# Mutating a minibinder against a phage head-to-tail stopper

An arginine juts from a short loop of the target, offering a binder both a positively charged tip and a long stem to lean on. The target was a head-to-tail stopper from an unclassified Caudoviricetes phage, possibly just one domain of it, and the binder was a helical miniprotein of 90 residues. All structures and binding outcomes here were computed, not measured in the lab.

Target sequence: MQTITATIESVTRGKNTKSGNPNLTVEVLTSSEPYPGRATFKVRNDSFLASRIVNGEFDDGEPRVFALTRAGRLDFEVV

Starting binder: RNYKDMTFDDALDILEDIVDNNPDLAEEVDKPFEKQAKIIAKKGGDGVTKKEQKDFLKAMLKAFKKYEKKEGKTIDSSDVQDLKEFVKSL

The predicted pose of the binder on its target:
């Protein structure tokens, strides 16, 4: 399981998924290898994490640990 | 919404769900996924070209076919057909 430690800086909504949920792209600040200090990730479609992001749960600017999917999308928060 | 309008993110959803439901498949697909994750790490998700998407999906479909032959299993044919049509559109 690959993880990153990151602060979500911005959230952009794309076209909705086939299920009608938002397709999310996030810009993050991270020091985790192999990513640059500022990186862009897709969020796994229809995930609980995507719902949490839309609901503003990560707007506080605190660093969080996220698990990545096999294809490098944000999957869930590691607590 | 045009229900035939599939994106690369939709394709990733299908692929990751297939692997999650078929744990033995992970060994066949680890290299294509690792290559794709490295591309995303360098370019961001939106920077992945159509050529890179096509190469990745073809490698995945090849791995699925090898797995099905080896194990005598059939992966969900409608999802695999959707992926094949998406590859043709790229």
């Amino acid at each position: 399981m690959q993880t990153i430690t990151a602060t979500i800086e911005s959230v952009t909504r794309g076209k909705n998924t086939k299920s009608g949920n938002p397709n999310l792209t996030v810009e993050v600040l991270t020091s985790s290898e192999p990513y640059p200090g500022r990186a862009t990730f897709k969020v796994r479609n229809d995930s609980f994490l995507a719902s949490r992001i839309v609901n503003g749960e990560f707007d506080d600017g605190e660093p969080r640990v996220f698990a990545l999917t096999r294809a490098g999308r944000l999957d869930f928060e590691v607590v | 919404r045009n229900y035939k309008d599939m994106t690369f993110d939709d394709a990733l959803d299908i692929l990751e769900d297939i692997v999650d439901n078929n744990p033995d498949l992970a060994e066949e697909v680890d290299k294509p996924f690792e290559k794709q994750a490295k591309i995303i790490a360098k370019k961001g998700g939106d920077g992945v070209t159509k050529k890179e998407q096509k190469d990745f999906l073809k490698a995945m479909l090849k791995a699925f076919k090898k797995y099905e032959k080896k194990e005598g299993k059939t992966i969900d044919s409608s999802d695999v057909q959707d992926l094949k049509e998406f590859v043709k559109s790229l």

The arginine was the target's R70. In the starting model, the binder's second helix met it with D30 and F33, while acidic residues on the first helix faced the target's K42, R44 and R73. Each variant was built on the best design so far, called the current lead, and compared with it.

## 1. M6→N/F33→I

This pair, compared with the starting design, was predicted to reduce affinity. The binder's loop residue M6 had only grazed the target's K18, whereas its F33 had rested against the target's R70 and A71. The variant had no reliable docked position. Losing the flat aromatic ring was a plausible cause, though neither mutation was isolated.

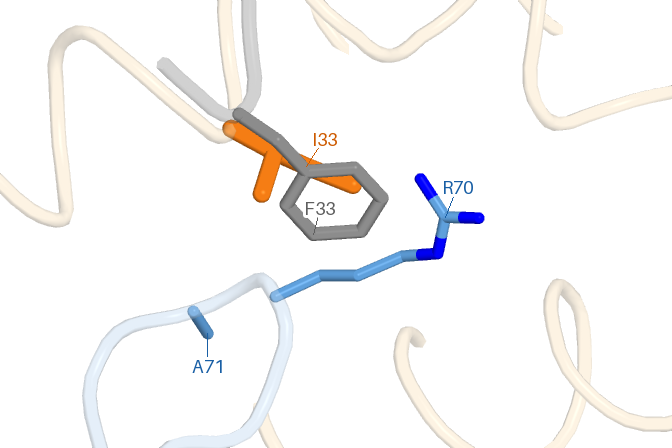
F33→I beside the target's R70 and A71, with the old side chain gray, the new one orange and target residues blue. Dashes in these pictures mark polar contacts in a single prediction; the text goes by what most predictions agree on, which may be fewer bonds.

## 2. L12→F

The predicted call on L12→F was weaker binding. On the binder's first helix, L12 had nestled against the target's A71 and R73. With phenylalanine there, the complex could not be modelled with confidence, suggesting that a larger, stiffer side chain fitted this arrangement poorly.

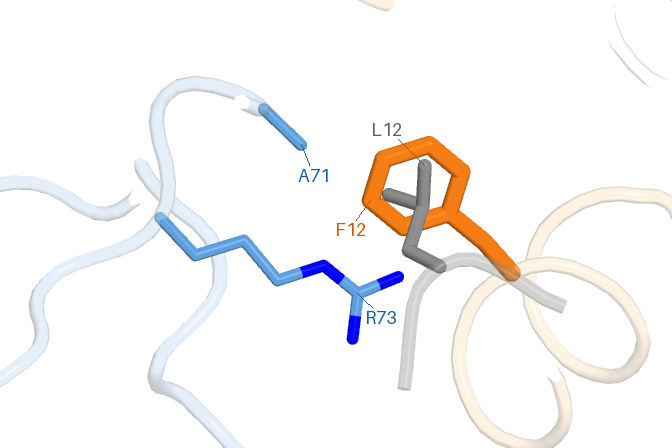
L12→F with the target's A71 and R73.

## 3. R1→S/D10→E/L12→E/D17→E

With these mutations, the binder was predicted to hold the target about as strongly as before. Its new E12 traded leucine's packing for a salt bridge to the target's R73, which the binder's D9 now also reached. Meanwhile, the binder's E16 and D30 lost their bridges to the target's R73 and R70, respectively. The other mutated positions made little or no contact. Gains and losses seemed to cancel, and the starting design remained the current lead.

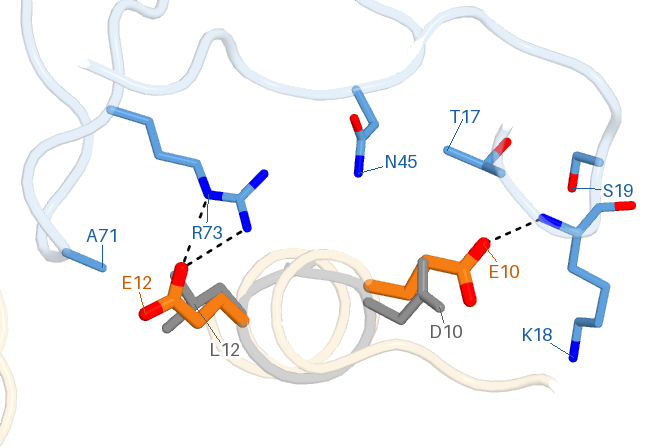
L12→E and D10→E, with target residues including K18, N45, A71 and R73.

## 4. R1→K/L12→F/I40→L/D46→M

This set was expected to lower affinity, and it yielded no trustworthy complex. It repeated the unfavorable L12→F and removed the acid from the binder's loop residue D46, which had paired with the target's K42. The binder's R1 and I40 had only brushed the target. The individual costs could not be separated.

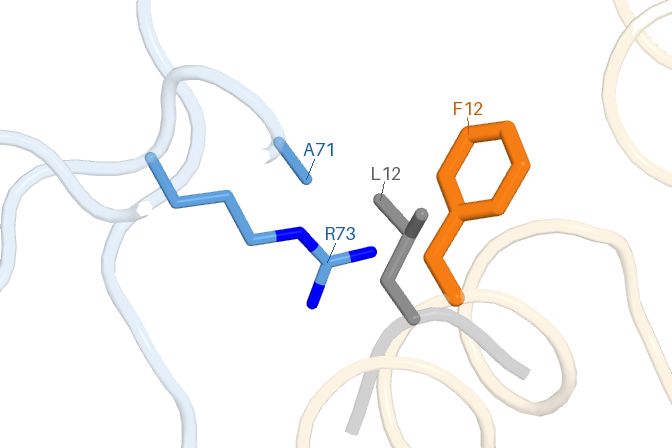
L12→F against the target's A71 and R73.

## 5. R1→F/Y3→W/A26→I/F33→I

In a word, the prediction for this combination was worse. The binder's Y3 had made no lasting contact, its R1 had skimmed the target's K18, and its A26 had skimmed the target's R70. No dependable docking emerged. As in variant 1, the ring of the binder's F33 was gone, making it a suspect again, though still not in isolation.

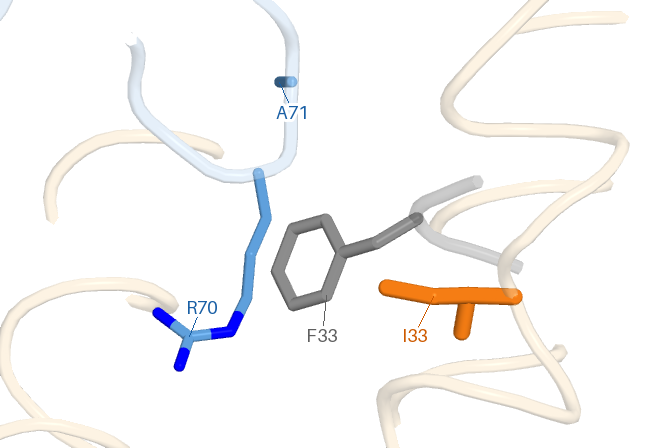
F33→I next to the target's R70 and A71.

## 6. D9→E/G45→A

Against the starting design, D9→E/G45→A was predicted to enhance affinity greatly. On the binder's first helix, the longer E9 kept aspartate's hydrogen bond to the target's N23 and added packing there, while staying against the target's K42 without the salt bridge.

In a binder loop, G45 had hardly reached the target's T40. A45 hydrogen-bonded through its backbone to that strand residue and touched the target's F41. Alanine is less flexible than glycine and may have steadied the loop. The binder's D20 also replaced its D30 as the partner of the target's R70. Both mutations entered the new current lead, sharing the credit.

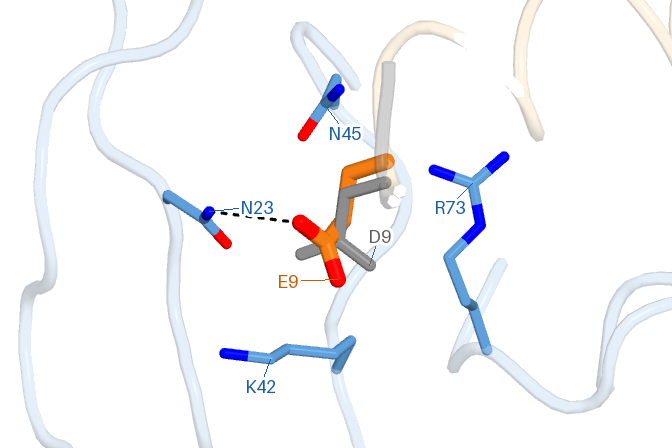
D9→E among the target's N23, K42, N45 and R73.

## 7. E9→A/L12→V/F33→Y/A45→R

Here the predicted call was much weaker binding, with no credible complex. In the binder, A9 lacked the acid that had bonded to the target's N23, and V12 had less reach toward the target's A71 and R73. The binder also gained a hydroxyl at position 33 and a bulky positive residue at 45, where alanine had lain close to the target's T40. Any of these could have hurt.

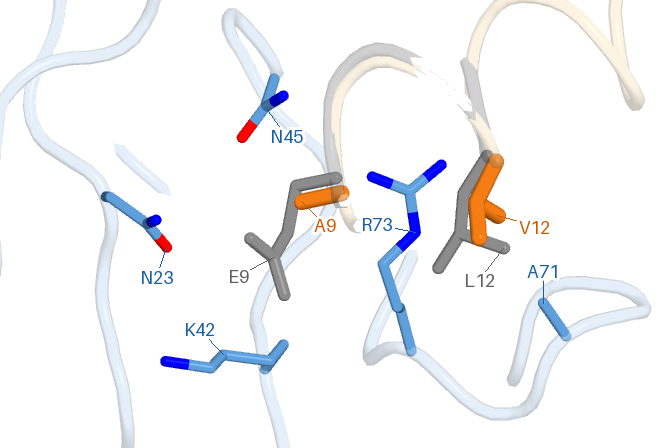
E9→A and L12→V, overlaid on the earlier pose, with the target's N23, K42, A71 and R73.

## 8. D10→E/E16→K/D20→E/F33→Q

So mutated, the binder was expected to bind far less strongly, and its placement became uncertain. Its E16 had hydrogen-bonded to the target's T69 and A71 backbone and formed a salt bridge with the target's R73, which lysine would probably repel. The binder also lost its F33 ring and lengthened the acids at 20, a partner of the target's R70, and at the peripheral position 10. The charge reversal was only one candidate cause.

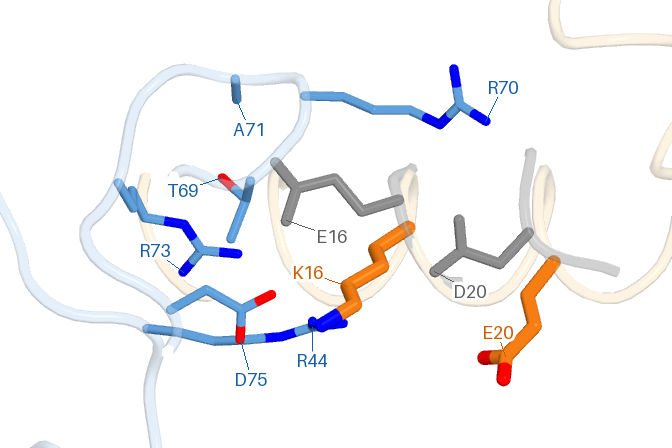
E16→K and D20→E, overlaid on the earlier pose, near the target's R44, T69, R70 and R73.

## 9. L12→H

L12→H was expected to lower affinity sharply. A polar ring replaced the binder leucine that had lain against the target's A71 and R73, and no convincing complex remained. As with phenylalanine earlier, a ring seemed hard to accommodate here in this version of the binder.

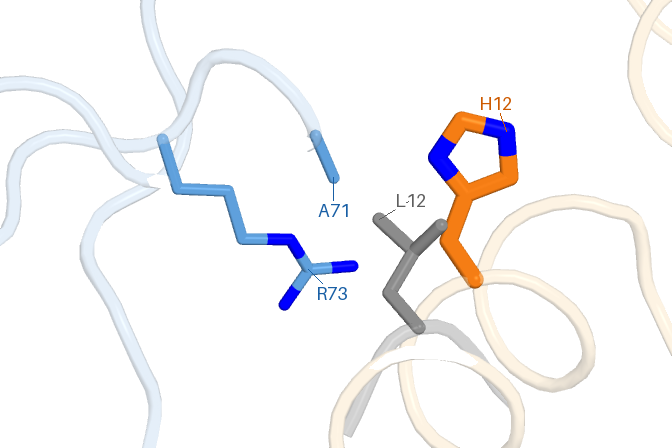
L12→H with the target's A71 and R73.

## 10. E9→L/D20→N

The prediction for E9→L/D20→N came down to much worse. The binder's L9 could not offer glutamate's hydrogen bond to the target's N23, and its neutral N20 could not form a salt bridge with the target's R70. The docking was unresolved, consistent with a basic surface that favored acidic partners.

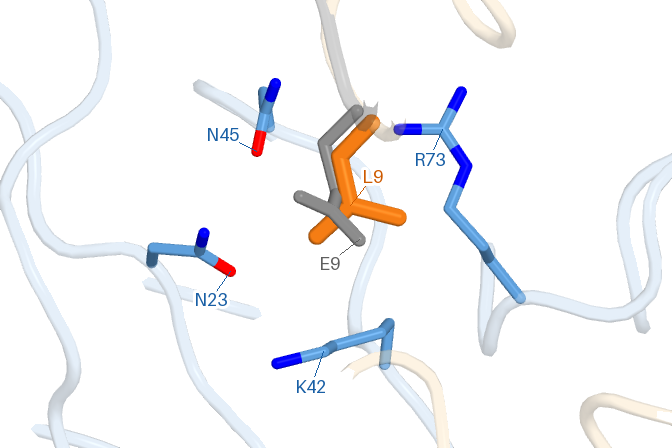
E9→L, overlaid on the earlier pose, among the target's N23, K42, N45 and R73.

## 11. K38→L

Relative to the current lead, K38→L was predicted to reduce affinity. On the binder's second helix, lysine had made no consistent contact, while leucine settled onto the target's P34 and Y35, natural partners for a nonpolar side chain.

However, the binder shifted. Its D20 and D30 gained bridges to the target's R44 and R70, respectively, but its E9 left the target's N23 and its L12 left the target's A71. Those losses apparently outweighed the gains, and the mutation was not kept.

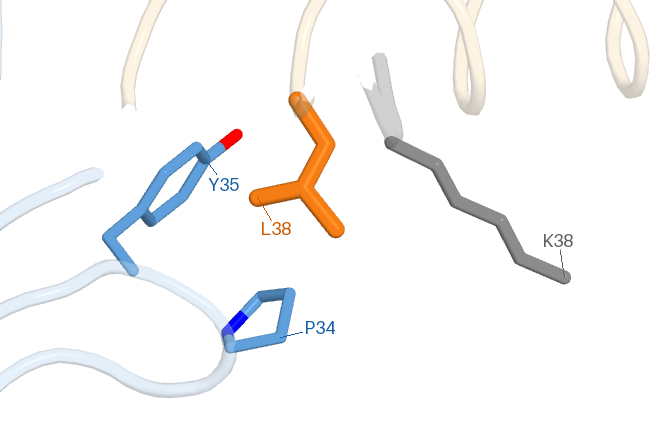
K38→L beside the target's P34 and Y35.

## 12. L12→H/N21→K/K38→L/F64→L

For this combination, the predicted call was stronger binding. The binder shifted again, with L38 on the target's P34 and Y35 and H12 only lightly touching the target's A71 and R73. The binder's E9 and D20 gained salt bridges to the target's K42 and R44, respectively, and its A41 bonded backbone to backbone with the target's T40. Some first-helix contacts were lost, and binder positions 21 and 64 stayed off the interface.

L12→H and K38→L had each been unfavorable alone. Perhaps the shift made room for histidine, though N21→K and F64→L could have contributed indirectly. All four passed into the new current lead.

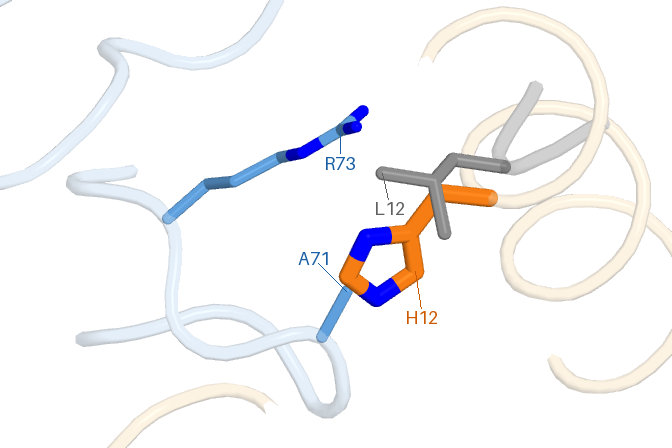
L12→H near the target's A71 and R73, with the old binder overlaid on the new pose.

## 13. H12→L/D17→E

Given these mutations, the binder was predicted to bind much less strongly. Its restored L12 only grazed the target's R73, without recovering the original packing. Its E17, previously an aspartate without a partner, bridged to the target's K18, and the bridge to the target's K42 passed from the binder's E9 to its D13. These modest changes did not explain so large a drop.

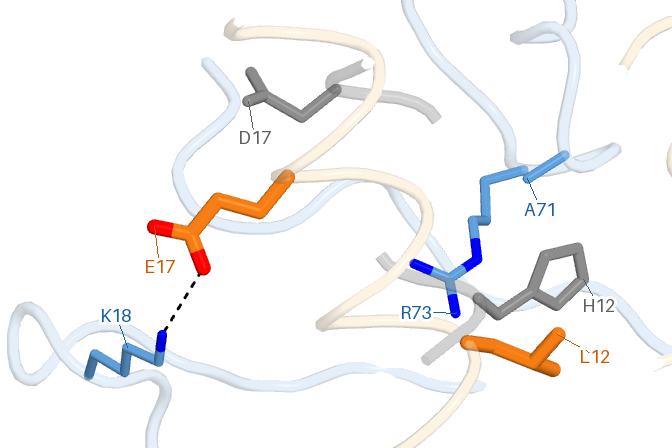
H12→L and D17→E with the target's K18, A71 and R73.

## 14. H12→F

H12→F was expected to lower affinity. The binder's phenylalanine pressed more fully against the target's A71 and R73 than histidine had, so extra contact was not enough. Histidine's smaller ring, which can hydrogen-bond, may have been a better match beside the arginine.

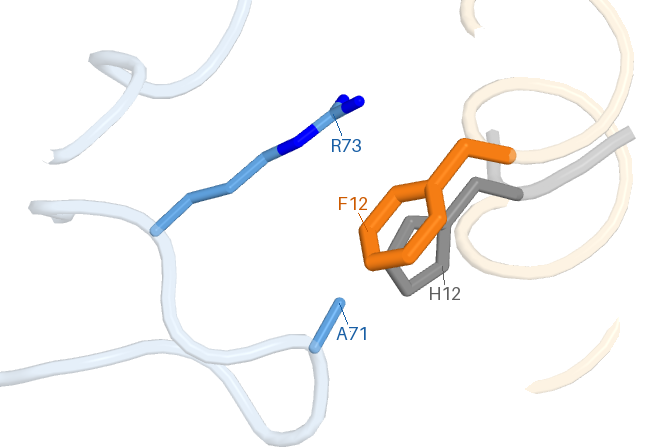
H12→F against the target's A71 and R73.

## 15. F33→Y

Summed up, the prediction for F33→Y was far worse. The binder's F33 had covered the target's R70 and A71, and adding just a hydroxyl left no reliable complex. The ring tip may have lacked room or a hydrogen-bonding partner. This isolated mutation supported the earlier suspicion that the position was selective.

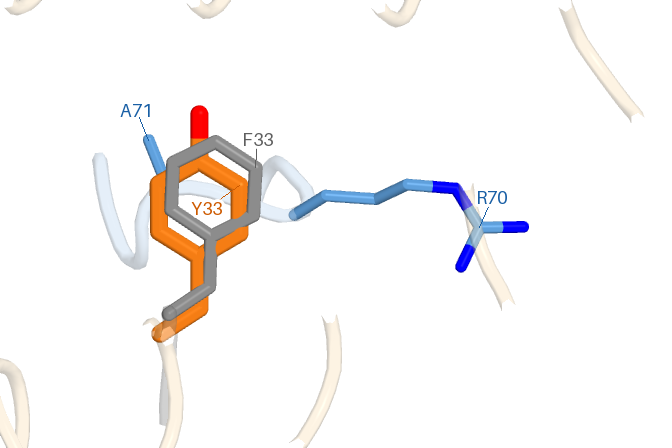
F33→Y, overlaid on the earlier pose, with the target's R70 and A71.

## 16. H12→L/K21→N

Compared with the current lead, this double reversion was predicted to reduce affinity greatly. The binder's L12 merely skimmed the target's A71 and R73, and its position 21 still had no stable contact. Its E9 lost the bridge to the target's K42 and its E16 the bridge to the target's R73, although other polar contacts formed. H12→L was shared with variant 13, pointing to histidine's value in this arrangement without proving it.

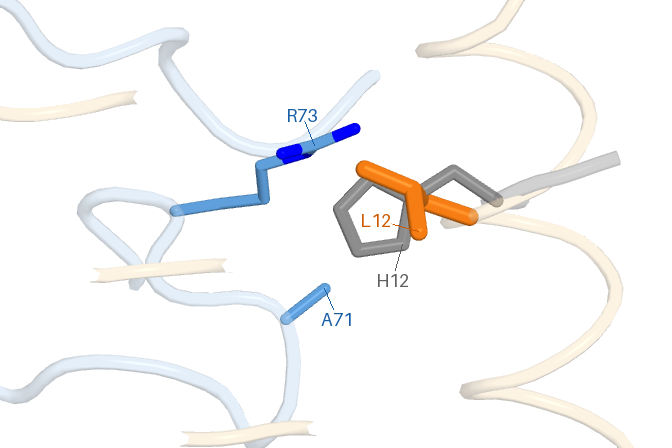
H12→L beside the target's A71 and R73.

## 17. R1→S

The predicted call on R1→S was tighter binding. At the binder's N-terminus, R1 had sat near the target's K18, placing like charges together. Serine made no lasting contact, so the gain probably came from relieving repulsion. The same mutation had been part of the neutral variant 3, in a different background. This time it was carried into the current lead.

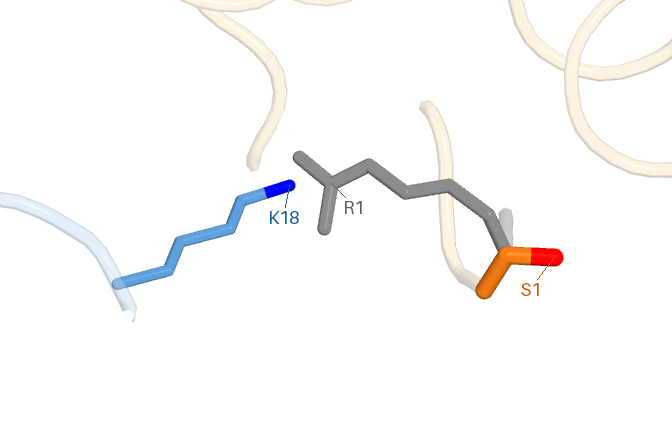
R1→S near the target's K18.

## 18. Y3→W/I40→T

With Y3→W/I40→T, the binder was expected to hold the target far more weakly. Neither aromatic residue at binder position 3 engaged the target, and binder position 40 only brushed the target's T40 before and after. The contacts offered no explanation.

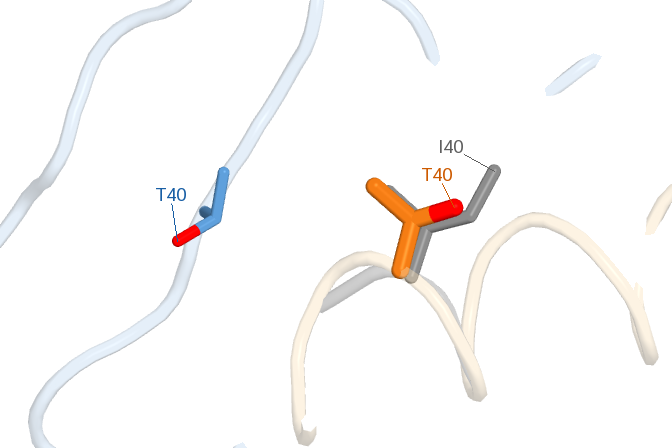
The binder's I40→T next to the target's T40.

## 19. I40→T

I40→T alone was expected to lower affinity sharply, so it could have accounted for the previous result without Y3→W. Its faint contact with the target's T40 was unchanged. Isoleucine may have supported the binder's second helix through nonpolar packing that the smaller, polar threonine could not supply, but the interface contacts did not show this.

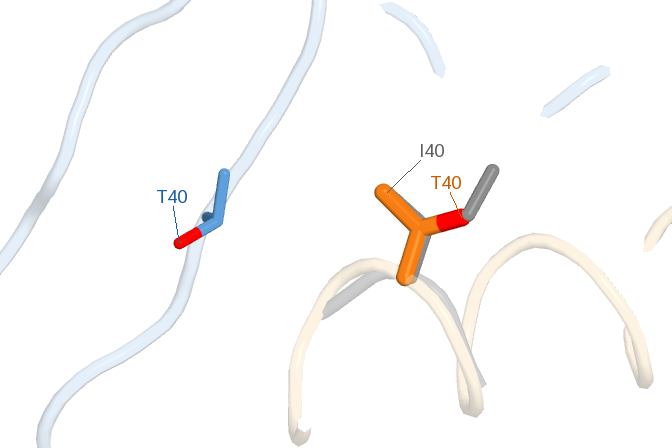
I40→T in the binder, with the target's T40.

## What the predictions favored

The best design was variant 17, with a confidently modelled interface and much stronger predicted binding than the start. It carried R1→S/D9→E/L12→H/N21→K/K38→L/G45→A/F64→L.

Final binder: SNYKDMTFEDAHDILEDIVDKNPDLAEEVDKPFEKQALIIAKKGADGVTKKEQKDFLKAMLKALKKYEKKEGKTIDSSDVQDLKEFVKSL

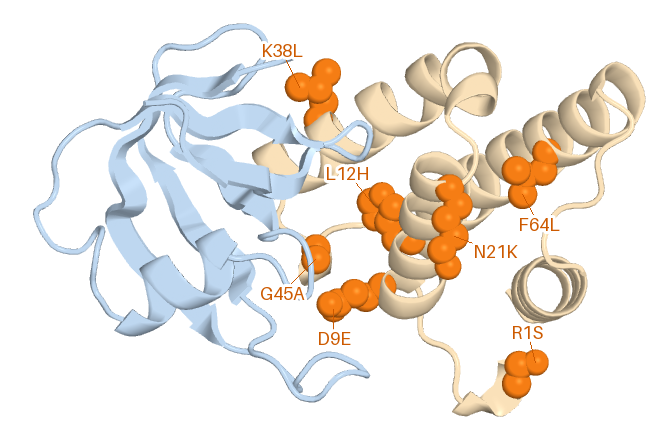
The final complex, with the target pale blue, the binder pale orange and side chains that differ from the start as orange spheres.

The predictions favored acids facing the target's basic residues. In the final model, the binder's E9 paired with the target's K42, D13 and E16 with R73, D20 with R44, and D30 with R70. The binder's E9, D13 and E16 also hydrogen-bonded to the target's N23, N45 and T69, respectively. Its H12 both packed against and hydrogen-bonded to the target's R73, although histidine was favored only alongside the other mutations of variant 12.

The second helix supplied most of the nonpolar fit. The target's R70 and A71 favored phenylalanine at binder position 33, with the binder's small A26 also against R70. The target's P34, Y35 and P36 were covered by the binder's L38, A41 and K42, and the binder's A41 backbone bonded to the target's T40. Leucine at 38 likewise depended on its accompanying mutations.

The predictions argued against tyrosine at binder position 33, threonine at 40, phenylalanine at 12 and a positive charge near the target's K18. Less directly, they discouraged removing or reversing the first helix's acids, or restoring leucine at 12 once the binder had shifted.